# Substitutions in a nanobody against ErpA

The target was ErpA, a putative archaeal iron-sulfur cluster insertion protein, possibly a single domain of it: MIEITDAAASELKQILESEKKSDHGLRIFAAGMGCSGVQYGLTLEKSPKSDDTVLESNGIKIFFNKDLQEDIDEFKIDYIDNDHGKGFIIDNPNARCGSGCGSCG

The starting nanobody was: QVQLQESGGGLVQAGGSLRLSCAASGSIYRINSMGWYRQAPGKQRELVAVIRGGRANYADSVKGRFTISRDNAKNTVYLQMDSLRPEDTAVYYCNAAVGYRVPLHYWGQGTQVTVSS

The predicted pose of the binder on its target:
């Protein structure tokens, strides 16, 4: 089951309020491929698509394509604010080098 | 919050050219990359081109025909589309990825590009 930390949920709620999207949820999607496998992205979306899984965690509605279910089940979404910047992170235990990927530099 | 406004879409004959523009505004705290996706009817939205740190990456279907560039001072990204084909017909969406590690993506409303034979 995907988890959203208190820090991430709080930041998302502030963003939703400031953008006047209180009825929106968080979509997790495959944004591309990198050296370590699928690169995930986040976006705010009002309604799910027909092939989505819909769930709620920590007061945030979450949408993702059903094909991602096994990958996302173990995700933990957190928010960090450190010397390298502010942003969301995903703890993804399934990160691995896919076919055709070498060592990341 | 980031707002994206696309322009430059329209109808063009096959073999022709279009240039899309997308300006980012609002709280553009830390845009890591900007790019273009497209979605044809009945298909999934797909990456067309992305630019990050001056480095451009393209989908194989558009390499050699499309060129992405960015004006950092204006937070504006451009997509020059040459040698257009009917299969390039789609709604083109501007994308901005904001944040560290796992970015939050912002999208424009989309601009229609139609390539007729």
């Amino acid at each position: 089951m995907i988890e959203i930390t208190d820090a991430a949920a709080s930041e998302l709620k502030q963003i939703l309020e400031s953008e006047k999207k209180s009825d929106h949820g968080l979509r997790i999607f495959a944004a591309g491929m990198g050296c370590s496998g699928v690169q995930y992205g986040l976006t705010l979306e009002k309604s799910p698509k027909s092939d989505d899984t819909v769930l709620e965690s920590n007061g945030i509605k979450i949408f993702f394509n059903k094909d991602l279910q096994e990958d996302i089940d173990e995700f933990k979404i957190d928010y960090i604010d450190n010397d390298h910047g502010k942003g969301f992170i995903i703890d993804n235990p399934n990160a691995r080098c896919g076919s055709g990927c070498g060592s990341c530099g | 919050q980031v707002q994206l406004q696309e322009s430059g879409g329209g109808l063009v004959q096959a073999g022709g050219s279009l240039r899309l523009s997308c300006a980012a505004s609002g709280s553009i705290y830390r845009i890591n990359s900007m790019g273009w996706y497209r979605q044809a009817p009945g298909k999934q939205r797909e990456l067309v081109a992305v630019i990050r740190g001056g480095r451009a990456n393209y989908a194989d279907s558009v390499k050699g025909r499309f060129t992405i560039s960015r004006d950092n001072a204006k937070n504006t990204v451009y997509l020059q589309m040459d040698s257009l084909r009917p299969e390039d017909t789609a709604v083109y969406y501007c994308n901005a990825a904001v944040g560290y590690r796992v970015p939050l993506h912002y999208w424009g409303q989309g601009t229609q590009v139609t390539v007729s034979s």

Residues are numbered sequentially along each chain, not by an antibody scheme. Every structure and binding outcome here was computed, and none was measured.

The site consisted mainly of target strands, with helix residues I15 and E19 alongside. The nanobody's CDR3 loop made backbone hydrogen bonds to target L42 and F88, and its Y106 bonded to target E19. From the framework, Y37 bonded to the backbone of target A31, while W107 lay against target F29 and bonded to T43. Each candidate was made from, and compared with, the best design so far, called the incumbent.

## Y100->G

Y100->G was predicted to be tolerated, with little change. The tyrosine had only grazed target H84, K86, G87 and F88, and glycine still brushed K86 and G87, so the ring apparently contributed little in this pose. The starting design remained the incumbent.

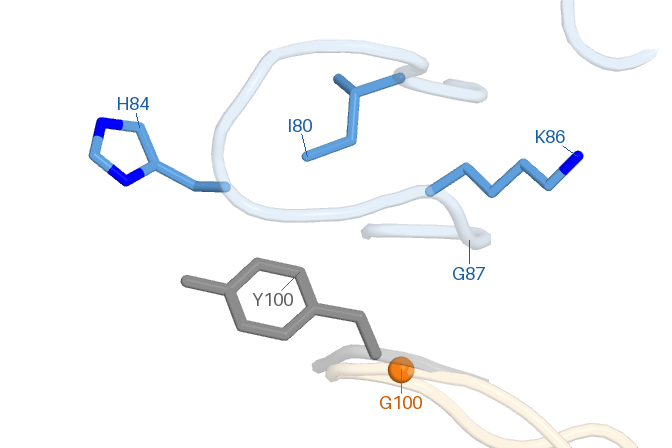
Y100->G near target I80, H84, K86 and G87, with the old side chain gray, the new one orange and target residues blue. Each close-up shows one of several predicted models, with close polar atoms joined by dashes; some don't hold up in repeat predictions, and the text doesn't count them.

## P103->G

Predicted affinity rose with P103->G. Proline's backbone hydrogen bond to target L42 gave way to light contact with L42 and F88. Elsewhere, nanobody Y37 gained packing against target F29 and A31, and nanobody L47 against G32. A more flexible loop may have let the framework settle closer. This candidate became the incumbent.

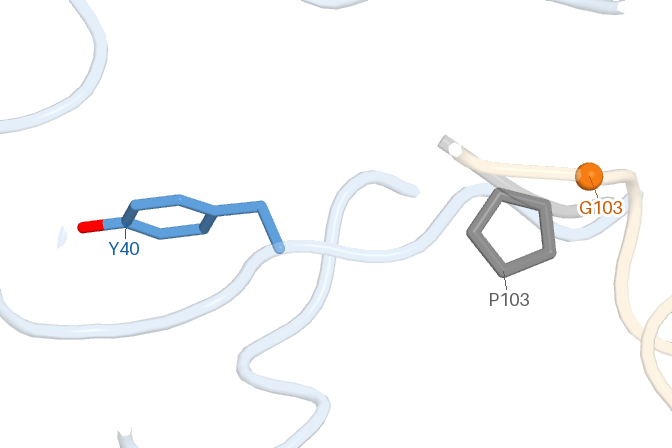
P103->G beside target Y40.

## G99->S and L104->P

Together, G99->S and L104->P were computed to be strongly unfavorable, and no reliable pose emerged. G99 had only skimmed target K86, whereas L104 had nestled against target I15, L42, T43 and L44. Proline may have disrupted that packing and the local backbone, but serine could also have been responsible.

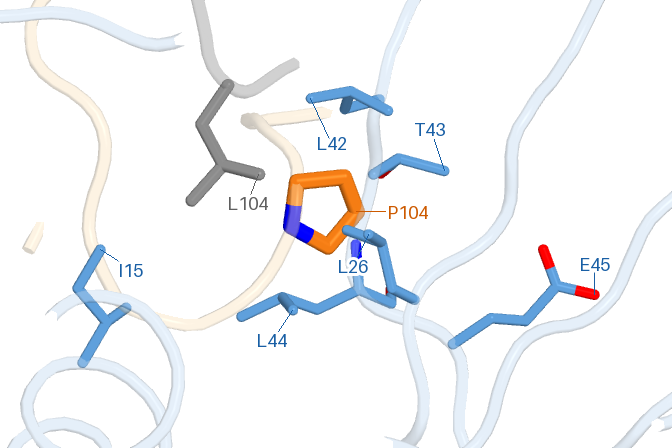
L104->P, overlaid on the earlier pose, near target I15, L42, T43 and L44.

## V98->L and V102->G

The candidate with V98->L and V102->G was expected to be a stronger binder. Position 98 had no steady target contact before or after. Glycine gave up valine's packing on target G41, L42 and F88 through I90, plus its backbone bond to F88.

In exchange, nanobody G103 formed a backbone bond to target L42, and L104 shifted from target I15, T43 and L44 toward F88. The loop seemed to have reseated, though neither substitution could be credited alone. Both entered the incumbent.

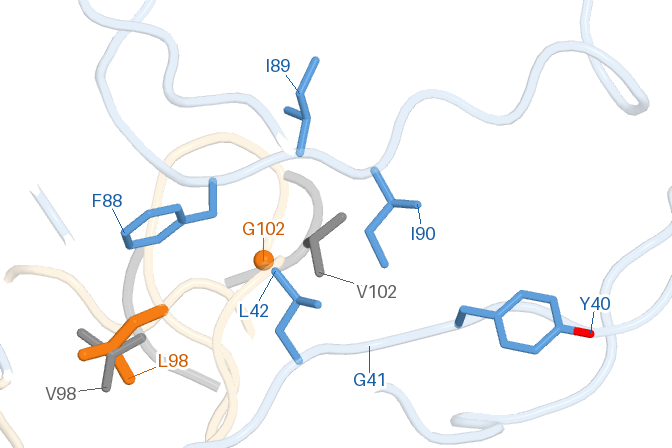
V102->G and V98->L, with target G41, L42, F88, I89 and I90.

## Y100->M and R101->Y

Combining Y100->M with R101->Y lowered predicted affinity. In the incumbent, Y100 now rested on target H84, G85 and K86 and shared a backbone hydrogen bond with K86. Methionine kept all of this. Tyrosine at 101 added target I80 and G87 to arginine's contact with I89, and nanobody Y29 bonded to target E11. These contacts did not explain the decline.

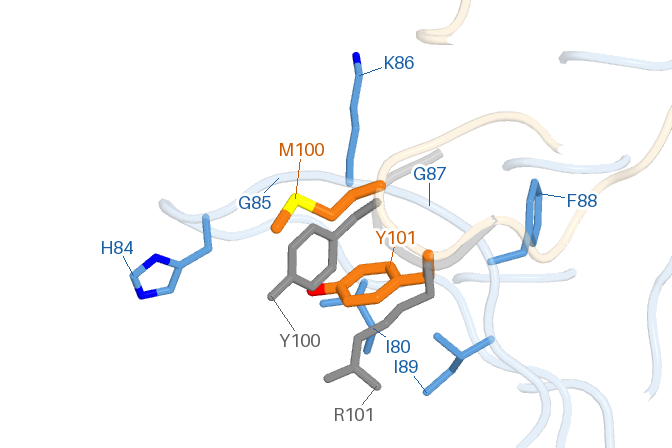
Y100->M and R101->Y near target I80 and H84 through I89.

## Y100->G and H105->E

Y100->G paired with H105->E was predicted to be severely damaging, leaving no dependable model of the complex. H105 had lain against target F29 and G41 while its backbone bonded to L42 and T43. Glutamate would plausibly suit that nonpolar patch poorly. However, Y100 was now more engaged, so its removal could no longer be assumed harmless.

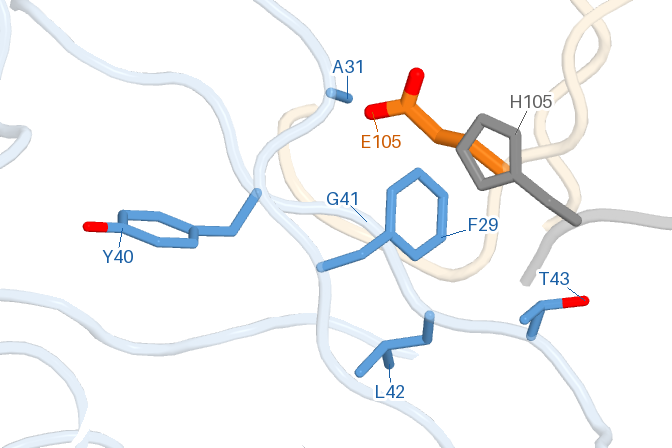
H105->E near target F29, G41, L42 and T43.

## Y100->L and H105->L

With Y100->L and H105->L, predicted affinity fell steeply. The complex could not be modelled with confidence. Leucines replaced the rings that had met target H84 and F29, respectively, which suggested that hydrophobic bulk alone was insufficient at one or both positions.

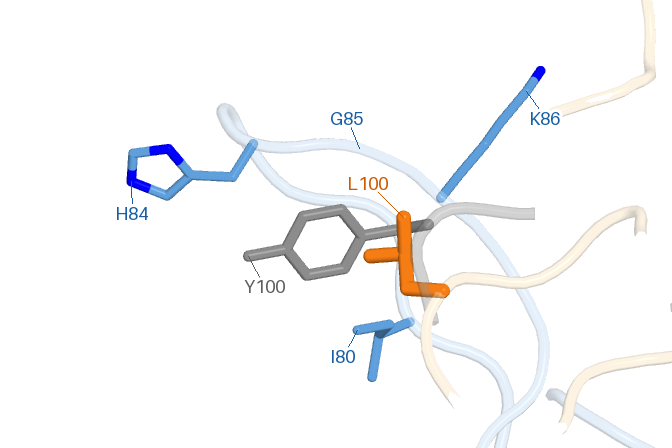
Y100->L beside target I80, H84, G85 and K86.

## Y100->K

Y100->K was expected to give a weaker binder. Lysine held no steady contact, losing the packing on target H84 through K86 and the backbone bond. Nanobody R101 gained a backbone bond to target I90 and L104 regained T43, apparently without compensating. A flexible, charged chain seemed a poor substitute for the ring.

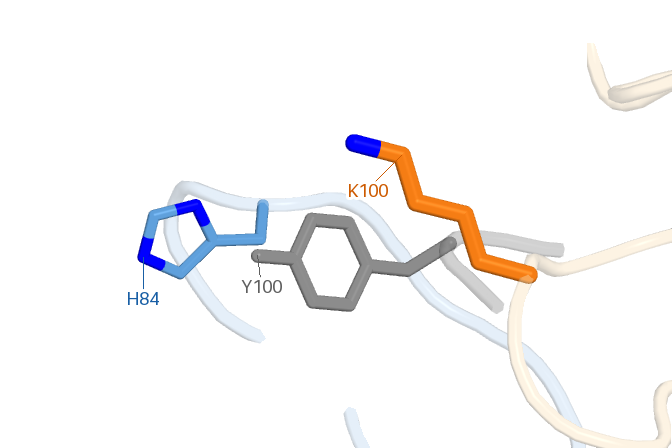
Y100->K near target H84, with the old binder overlaid on the new pose.

## Y100->R and G103->P

The pairing of Y100->R and G103->P was computed to be highly unfavorable. Arginine only brushed target N82, H84 and K86, and the K86 backbone bond disappeared. Proline kept the bond to target L42 and added packing on L42, F88 and I90. The loss at 100 may have outweighed this, or proline may have strained the loop.

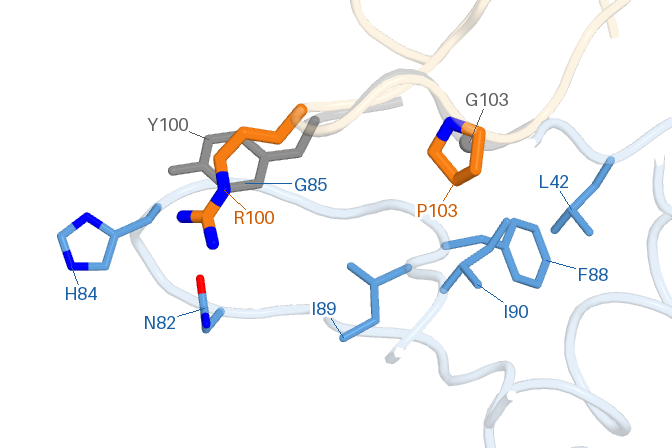
Y100->R and G103->P with target L42, N82, H84, F88 and I90.

## Y100->T and L104->I

Predicted affinity dropped sharply for Y100->T with L104->I. Threonine retained contact with target G85 and the K86 backbone bond, but lost the packing on H84 and K86. Isoleucine met target L42 and F88 just as leucine had, though its branching near the backbone might have fitted less well.

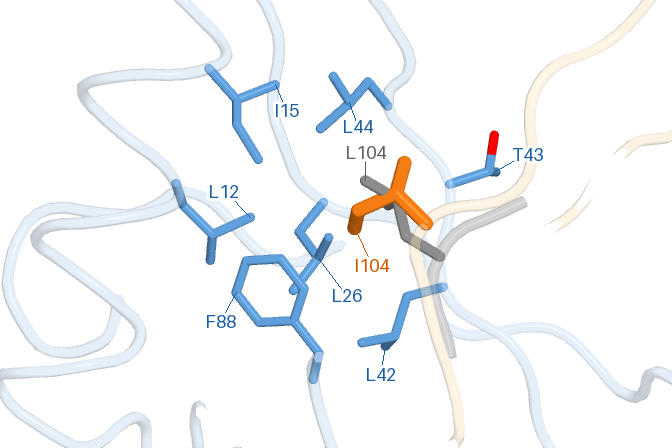
L104->I among target I15, L42, T43, L44 and F88.

## Y100->F

Y100->F was predicted to be roughly neutral. Phenylalanine preserved tyrosine's packing and backbone bond and also reached target I80, implying that the hydroxyl was dispensable. The incumbent kept its tyrosine.

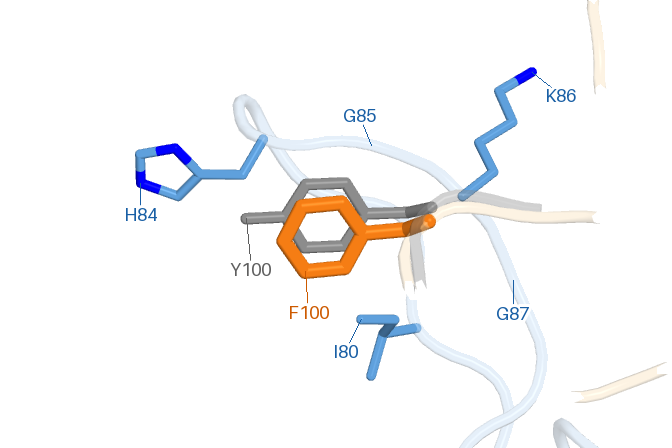
Y100->F beside target I80, H84, G85 and K86.

## Y100->T

On its own, Y100->T was computed to be unfavorable. Threonine left the stretch from target H84 to K86 and only grazed F88 and I89. Nanobody R101 traded packing on target I89 for a backbone bond to I90, while G103 bonded to F88 and L104 touched T43. The decline was milder than with L104->I included, hinting that isoleucine had carried its own cost.

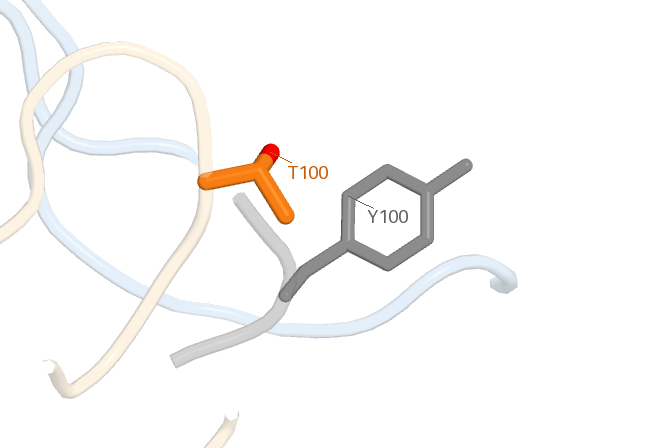
Y100->T, with the old binder overlaid on the new pose and no target residue close enough to draw.

## H105->A

H105->A was expected to make a far weaker binder, and it yielded no credible pose. Alanine could in principle have made histidine's backbone bonds to target L42 and T43. The result therefore pointed to the side chain, which had covered target F29 and G41, as an anchor.

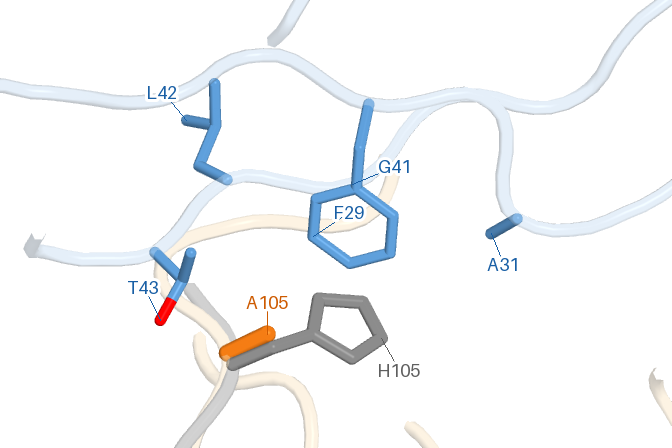
H105->A near target F29, G41, L42 and T43.

## G99->K

G99->K was predicted to be very damaging. Glycine had lightly touched target K86 and G87, while lysine found no steady partner. Neighboring Y100 lost its packing on target H84 and its bond to K86, and nanobody Q1 lost a bond to target E19. The loop may have needed glycine's small size or backbone freedom here.

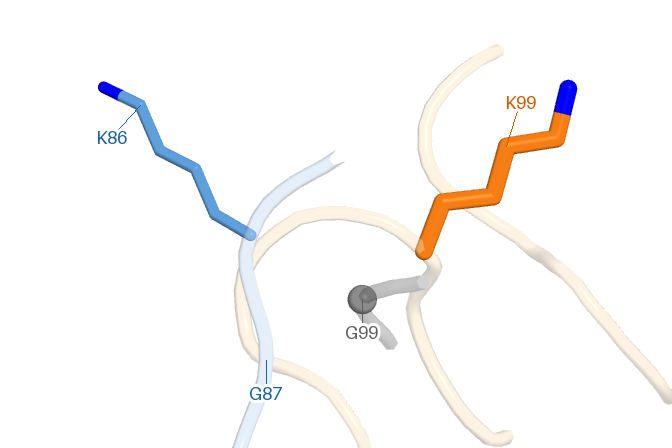
G99->K beside target K86 and G87.

## G103->S

Predicted affinity was about unchanged by G103->S. Serine kept the backbone bond to target L42, packed against F88 and bonded to its backbone. Nanobody Y29 also picked up target E11 and K86. The position evidently had room for a side chain, but these contacts brought no clear benefit, and the incumbent stood.

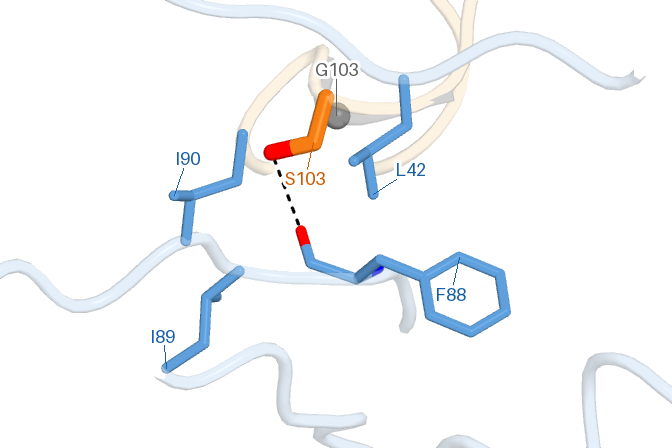
G103->S near target L42, F88, I89 and I90.

## Y100->W

A large fall in predicted affinity followed Y100->W. Tryptophan packed only against target I80, giving up H84 through K86 and the backbone bond. As with lysine, nanobody R101 bonded to target I90 and L104 met T43. The larger ring system was probably too bulky for tyrosine's place.

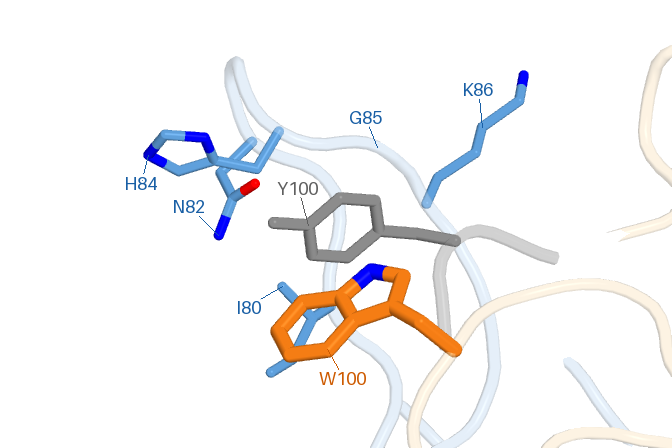
Y100->W near target I80, N82, H84, G85 and K86.

## G103->K

G103->K was predicted to be advantageous. Lysine retained the backbone bond to target L42, added packing on F88 and I90, and hydrogen bonded to the backbone of Y40. Its long hydrocarbon stem likely suited the nonpolar surface while its amine reached a polar partner. It became the incumbent.

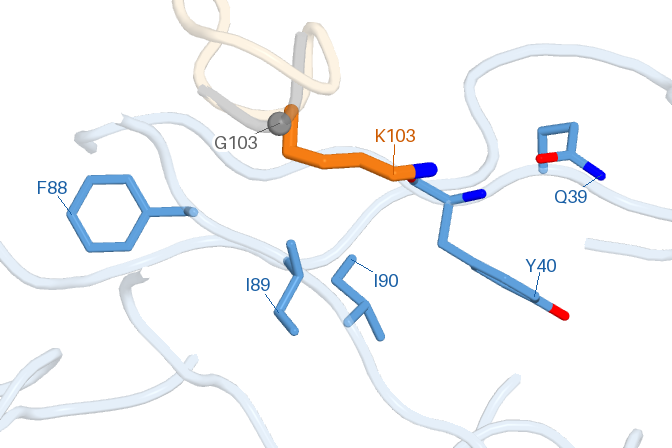
G103->K with target Q39, Y40, F88, I89 and I90.

## The resulting design

The best design carried V98->L, V102->G and, by way of glycine, P103->K. It had a confidently modelled interface and was expected to be a much stronger binder than the starting nanobody.

Its sequence was: QVQLQESGGGLVQAGGSLRLSCAASGSIYRINSMGWYRQAPGKQRELVAVIRGGRANYADSVKGRFTISRDNAKNTVYLQMDSLRPEDTAVYYCNAALGYRGKLHYWGQGTQVTVSS

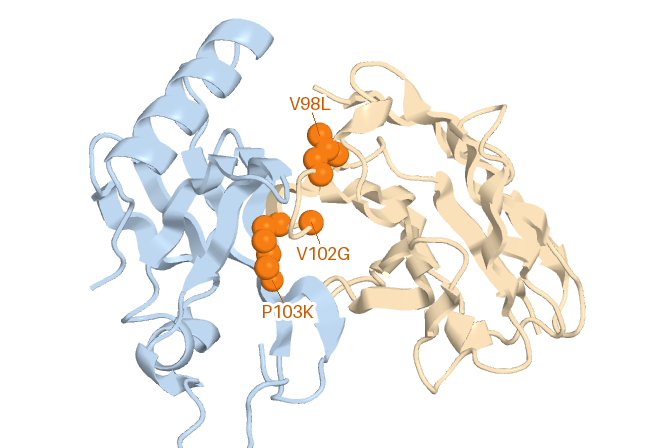
The final complex, with the target pale blue, the binder pale orange and side chains that differ from the start as orange spheres.

## What this target wants

The predictions favored a CDR3 whose backbone bonded to target L42 and K86. Its best-supported side chains were H105 against target F29 and G41, tyrosine or phenylalanine at 100 against target H84 through K86, and a long, amine-tipped K103 crossing target F88 and I90 to reach Y40. Nanobody L104 supplied hydrophobic packing on target L42 and F88. Nanobody Y37, Y106 and W107 held their contacts but were never varied.

Glycine was favored at 99 and, alongside L98, at 102. Once the loop had reseated, the predictions argued against lysine at 99, alanine at 105, and lysine, threonine or tryptophan at 100. Other replacements at 101, 104 and 105 fared poorly too, but were tested only in pairs. Extra contacts alone did not reliably raise predicted affinity.